# Side Chains at the Interface: A Minibinder for Interleukin-1

The starting design is a helical, 65-residue minibinder that lays its third helix across strands of interleukin-1.

Target sequence: SYLTVTVTIMPCKYPESLEKGKGVPIYLGIKQPEMCLYCEDIGGKPTLQLKNQKILDLYNHAEPVKPFLFYHETTGRTSTFESVAFPGWFIASSETNQPIFLTSELGNVYNTAFQLDFKV

Starting binder sequence: ETLIEYLVRDKGLDEVEFSSAMERASEKERIQFYMIILAIYIALIDGNKEDFQENLEMLKKKARQ

A model of the two together, with the target as the first chain:
């Protein structure tokens, strides 16, 4: 059943090897099927992709797998996701025909009343 | 409760319609569904109500085909 498609998050086990003061480094993806968001330079531009990749394999890797990592920082009730591999580039949403992408222009921080429970 | 279960319960996503669309979808079309689902999740934790509603409607429209 496709009702079992699940968003998954796992923190990186080695935050000390990454930049301090930027929030919690996390891997982000889905389960069923197992895919993870990652960042890749395409034509000289950091670009957000969804790749066949088990999140548990990234979590268990001996070193941070930076193309798949995002610094998750929460300020009040809002949060941002900055690419670890491409500093200054953030996950954003709401452009025509592109549900999520990377941008170097910060912008979309709002407080909402939603509570969301996920299995990790 | 998964994100999809929440959307079915509270946000008007039709469970049968969505499941049928996913079963019919090619691999490429399923990737598009997954990107929309992730966009909805990001909009929720970013607190972006406009992005949430836009991506929710995109999901519903895609499921109806």
């Amino acid at each position: 059943s496709y009702l079992t498609v699940t968003v998954t998050i796992m923190p990186c086990k080695y935050p000390e090897s990454l930049e301090k003061g930027k929030g919690v480094p996390i891997y982000l993806g889905i389960k069923q099927p197992e895919m993870c968001l990652y960042c890749e330079d395409i034509g000289g531009k950091p670009t957000l992709q969804l790749k066949n990749q088990k999140i548990l394999d990234l979590y268990n890797h001996a070193e941070p797998v930076k193309p798949f990592l995002f610094y998750h920082e929460t300020t009040g009730r809002t949060s941002t996701f900055e690419s670890v591999a491409f500093p200054g580039w953030f996950i954003a949403s709401s452009e025509t025909n592109q549900p999520i992408f990377l941008t170097s222009e910060l912008g979309n921080v709002y407080n909402t009343a939603f509570q969301l429970d996920f299995k990790v | 409760e998964t994100l999809i279960e929440y959307l079915v319960r509270d946000k008007g996503l039709d469970e049968v319609e969505f499941s049928s669309a996913m079963e019919r979808a090619s691999e490429k079309e399923r990737i598009q569904f997954y990107m929309i689902i992730l966009a909805i999740y990001i909009a929720l934790i970013d607190g972006n109500k406009e992005d949430f509603q836009e991506n929710l409607e995109m999901l519903k429209k895609k499921a109806r085909q």

Along that helix, binder residues Y34, L38 and I42 cover a hydrophobic surface that includes the target's V7, I30, L50 and F81. The first two helices meet the target's Y2 and L3, while the fourth reaches its S93. All structures and binding effects here are model predictions, and experiments might show otherwise.

Each trial makes one mutation in the parent, the best binder so far.

## Trial 1: L38M

L38, in helix 3, nestles among target residues V7, I30, L37 and L50. What happens when methionine takes its place?

The mutation is predicted to weaken binding and is dropped. The variant has no reliable placement, but branched leucine may fill this hollow better than flexible methionine.

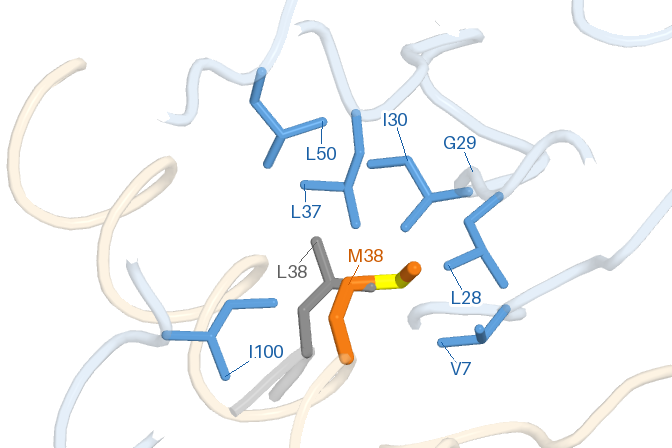
L38M, with the old side chain gray, the new one orange, and target residues including V7, I30, L37 and L50 blue. In every panel, a dashed line is a polar contact in that particular model; some don't hold up in repeat predictions, and the text doesn't count them.

## Trial 2: S19E

S19, in helix 2, only grazes the target's Y2. How does a longer, negatively charged glutamate fare?

It is predicted to strengthen binding greatly, and the variant becomes the parent. E19 hydrogen-bonds to the target's S1 and the backbone of Y2 and L3, while binder residues I4, F18 and I42 gain contacts. Glutamate probably reaches hydrogen-bond donors that lie too far away for serine.

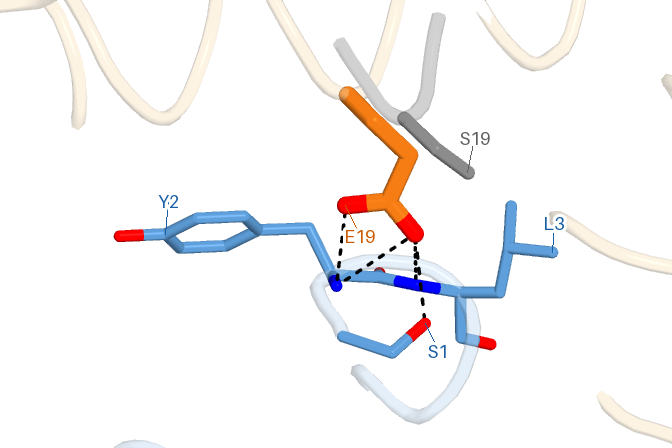
S19E beside target residues S1, Y2 and L3.

## Trial 3: F52Q

F52, in helix 4, makes no lasting contact with the target. Does a change to polar glutamine matter?

The variant underperforms badly in silico, and how it would dock is uncertain. Interface contacts do not explain this, though the ring may support the binder's own fold.

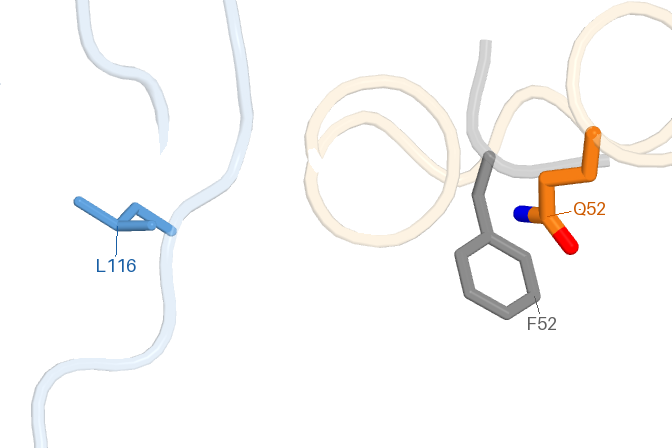
F52Q with target residue L116.

## Trial 4: K49E

K49, in helix 4, rests against the target's F114. What does reversing its charge with glutamate do?

The reversal is predicted to impair binding. E49 keeps no steady hold on the target, and the binder's E50 now lies near the target's E95. Lost packing and repulsion between these acids may both contribute.

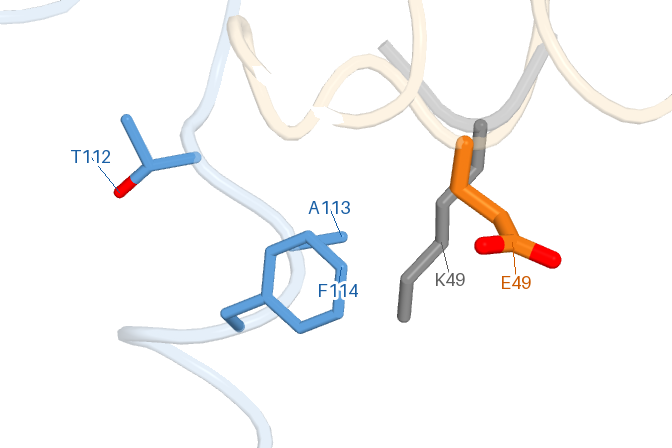
K49E with target residues T112, A113 and F114.

## Trial 5: G47Y

G47, in the loop between helices 3 and 4, brushes the target's T112 and F114. What if it becomes tyrosine?

This is predicted to destabilize the complex severely, and no dependable bound arrangement emerges. The turn may need glycine's small size or backbone freedom.

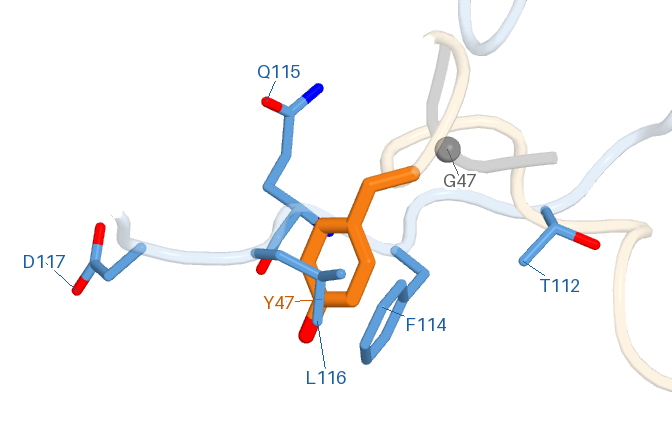
G47Y laid onto the parent's pose, with target residues including T112 and F114.

## Trial 6: K49Y

The parent still has K49 against the target's F114. How does tyrosine compare here?

Predicted binding is essentially unchanged, so lysine stays. Y49 also meets F114, suggesting that a ring can stand in for lysine's hydrocarbon stem and that positive charge is dispensable.

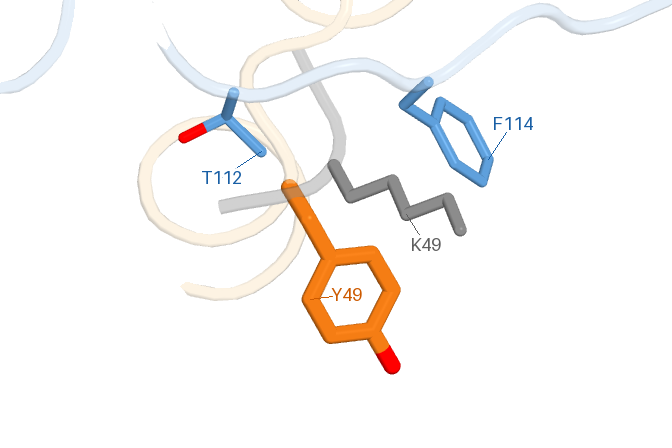
K49Y with target residues T112 and F114.

## Trial 7: K49A

And if that same lysine beside the target's F114 is trimmed to alanine?

The mutation is predicted to weaken binding sharply, leaving the binder's position in doubt. Taken together, the substitutions suggest that length matters here: lysine and tyrosine reach F114, acidic glutamate serves less well, and tiny alanine least well.

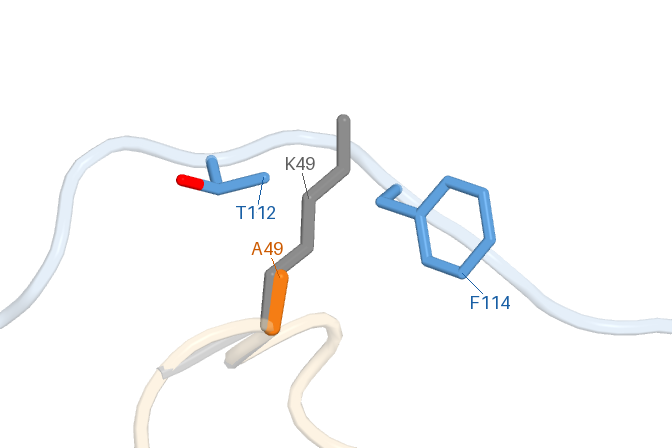
K49A laid onto the parent's pose, with target residues T112 and F114.

## Trial 8: I45V

I45, in helix 3, leans on the target's F81. What is the effect of valine, one carbon smaller?

The variant performs about like the parent in silico, and isoleucine is retained. V45 still touches F81, and the binder's Y41 gains contact with the target's I9. Either branched hydrophobic residue seems sufficient.

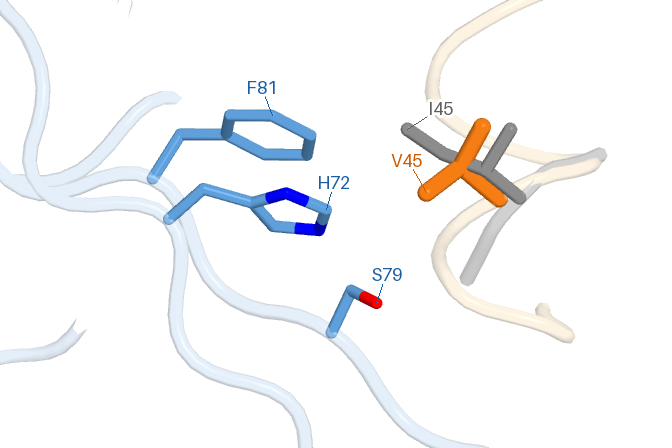
I45V with target residues H72, S79 and F81.

## Trial 9: E54R

E54, in helix 4, sits close to the target's E95. What follows when it becomes arginine?

The mutation is predicted to improve binding and is carried forward. R54 lies along the target's S94 and E95, hydrogen-bonding to S93 and the backbone of S94. Replacing repulsion with complementary charge and hydrogen bonds likely outweighs a lost contact between the binder's L44 and the target's F118.

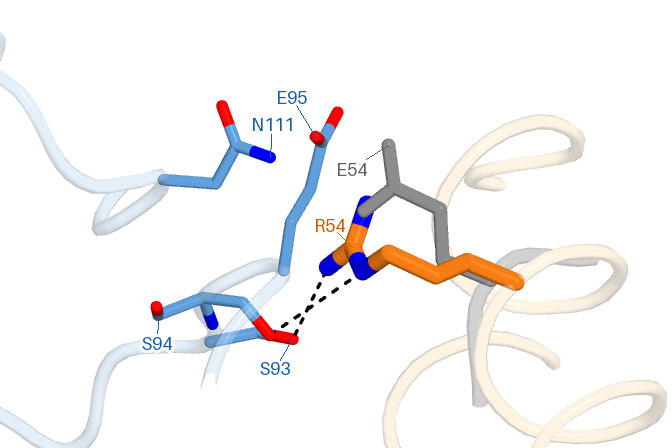
E54R with target residues S93, S94, E95 and N111.

## Trial 10: I4L

I4, in helix 1, touches the target's L3 and V5. Does its isomer leucine behave any differently?

It underperforms the parent by a wide margin in silico. L4 keeps the L3 contact but misses V5, and the binder's R30 loses its packing against the target's Y2. The fit apparently depends on where the side chain branches.

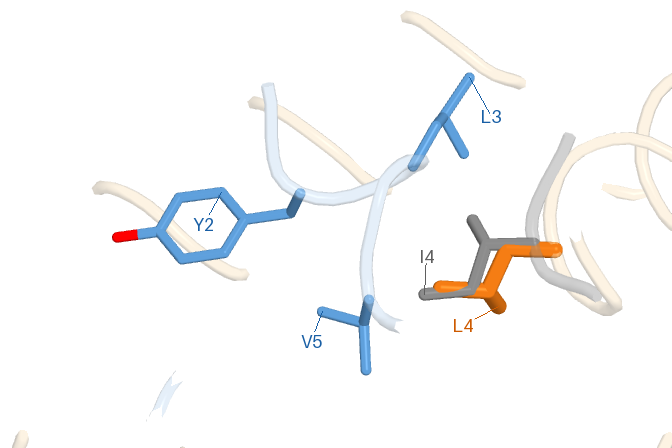
I4L with target residues Y2, L3 and V5.

## Trial 11: A39I

A39, in helix 3, abuts the target's P99. What does the added bulk of isoleucine bring?

It is predicted to destabilize the complex greatly. I39 meets the target's I100 and F114 instead. Although other contacts form, binder residues E23, Y41 and I45 lose the target's Y2, L28 and F81, respectively. The larger residue probably shifts how the helix sits.

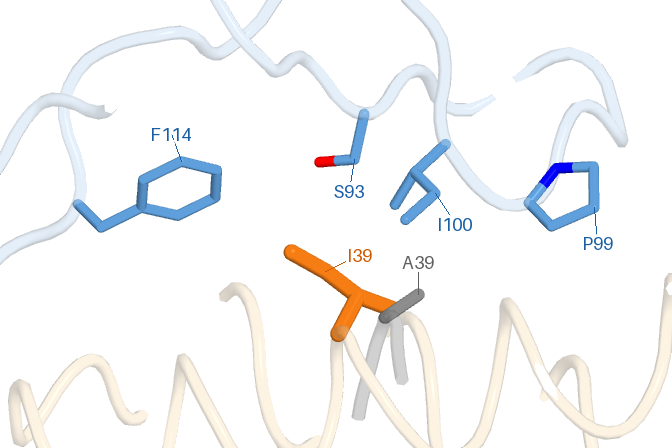
A39I with target residues S93, P99, I100 and F114.

## Trial 12: D46S

D46, at the end of helix 3, hydrogen-bonds to the target's S79 and touches its F114. How does serine do?

The variant outperforms the parent in silico and replaces it. S46 keeps the F114 contact and gives up S79. Holding a charge beside an aromatic surface may have cost more than the hydrogen bond returned.

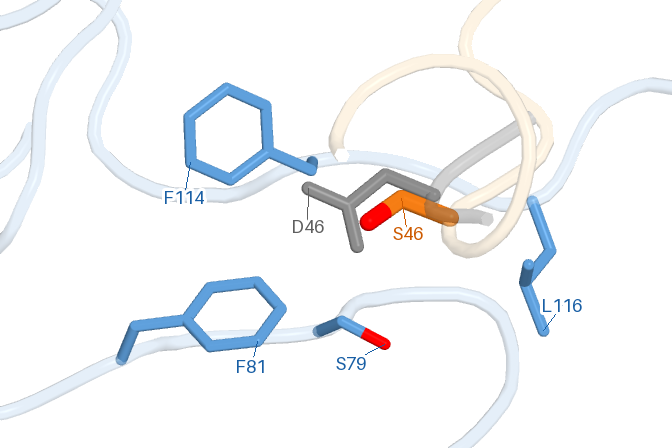
D46S with target residues S79, F81, F114 and L116.

## Trial 13: R30A

R30, in helix 3, hydrogen-bonds to the target's Y2. What comes of substituting helix-friendly alanine?

The change is predicted to impair binding severely. With no trustworthy pose, the cause is uncertain, but alanine cannot make that bond, which may help anchor the target's N-terminal segment.

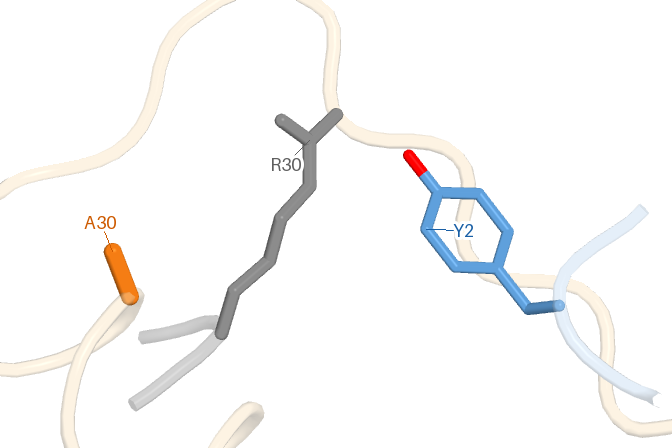
R30A laid onto the parent's pose, with target residue Y2.

## Trial 14: S46Y

S46 now lies against the target's F114. How does tyrosine suit this aromatic neighborhood?

It is predicted to weaken binding, so serine remains. Y46 contacts the target's S79 and F81 instead, while the binder's L38 and I42 lose the target's G29 and L28. The ring may nudge helix 3 out of place, which would favor a residue that is small as well as neutral.

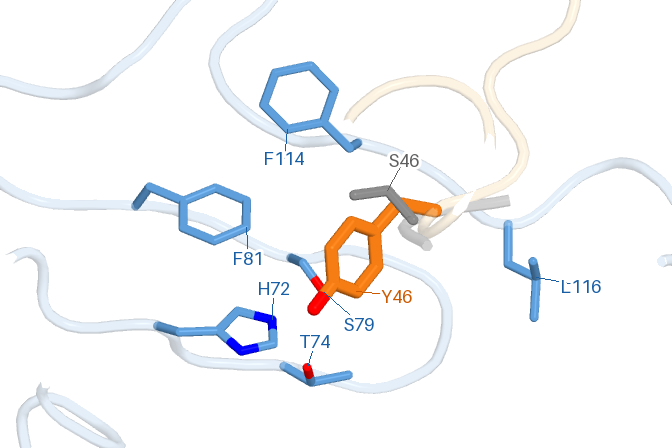
S46Y with target residues including S79, F81 and F114.

## Trial 15: N48W

N48, in the loop before helix 4, skims the target's N111, F114, Q115 and F118. What does tryptophan make of this position?

The variant underperforms in silico. W48 makes only glancing contacts, including the target's S79 and I91, and the binder's I4 and F18 lose the target's V5 and L3. The ring seems to disturb the overall fit without finding a pocket.

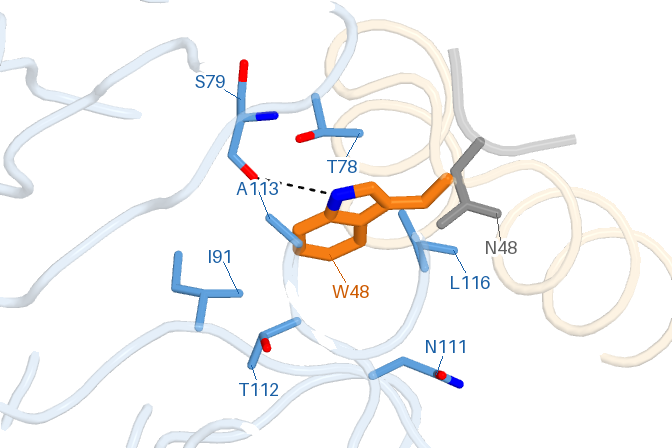
N48W with target residues including T78, S79, I91 and N111.

## Trial 16: I4Y

I4 still bridges the target's L3 and V5. What happens with tyrosine there?

The mutation is predicted to weaken binding greatly. Y4 touches only L3. The binder's T2 loses its hydrogen bond to the L3 backbone, and its E15 and F18 also lose contacts. Like leucine, tyrosine misses V5, again suggesting a need for isoleucine's shape.

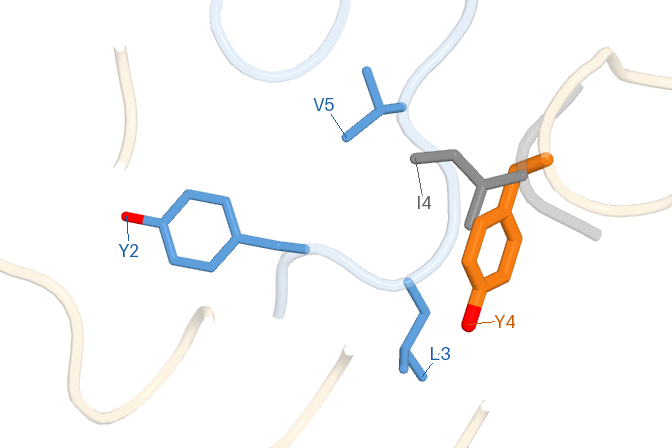
I4Y with target residues Y2, L3 and V5.

## Trial 17: N55V

N55, in helix 4, lightly touches the target's S93 and P99. How does nonpolar valine compare?

It is predicted to destabilize the complex and is not kept. V55 only brushes P99, and the binder's I4 and F18 again lose the target's V5 and L3. Local contacts explain little, though valine's weak preference for helices may contribute.

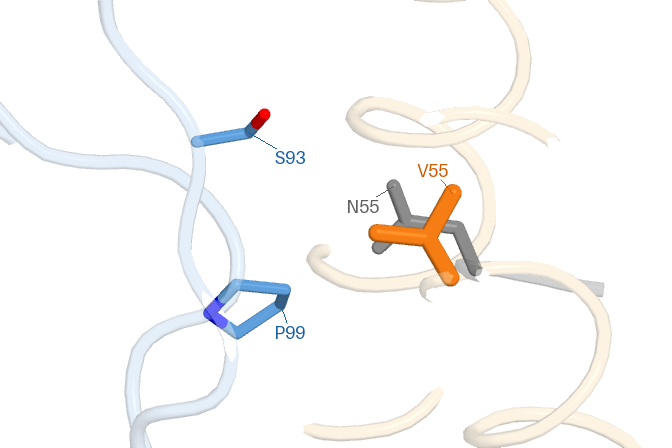
N55V with target residues S93 and P99.

## The resulting design

The best design overall combines S19E, E54R and D46S. It far outperforms the start in silico, and its interface is predicted with confidence.

Final binder sequence: ETLIEYLVRDKGLDEVEFESAMERASEKERIQFYMIILAIYIALISGNKEDFQRNLEMLKKKARQ

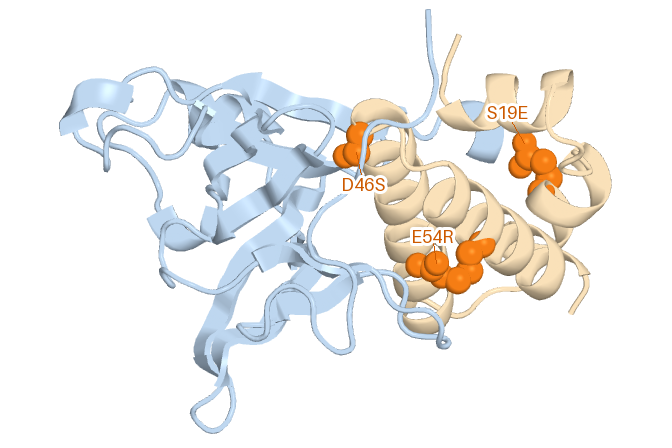
The final complex, with the target pale blue, the binder pale orange, and the side chains changed by S19E, D46S and E54R as orange spheres.

## What this target wants from a binder

The predictions favor a closely fitted hydrophobic helix, with binder residues Y34, L38 and I42 covering the target's strands. Position 39 does better small, while position 45 accepts isoleucine or valine.

At the target's N-terminus, they favor hydrogen bonds from the binder's E19 and R30, with isoleucine at position 4. Across the interface, they favor arginine at 54 facing the target's E95, a small neutral residue at 46, and lysine or tyrosine at 49. K49 touches the target's F114 in earlier models and F118 in the final one.

The predictions argue against added bulk at binder positions 39 and 46 through 48, and against acidic residues at 46, 49 and 54. They also favor keeping F52 and N55 despite their scant target contact, and caution against even conservative swaps at I4 and L38.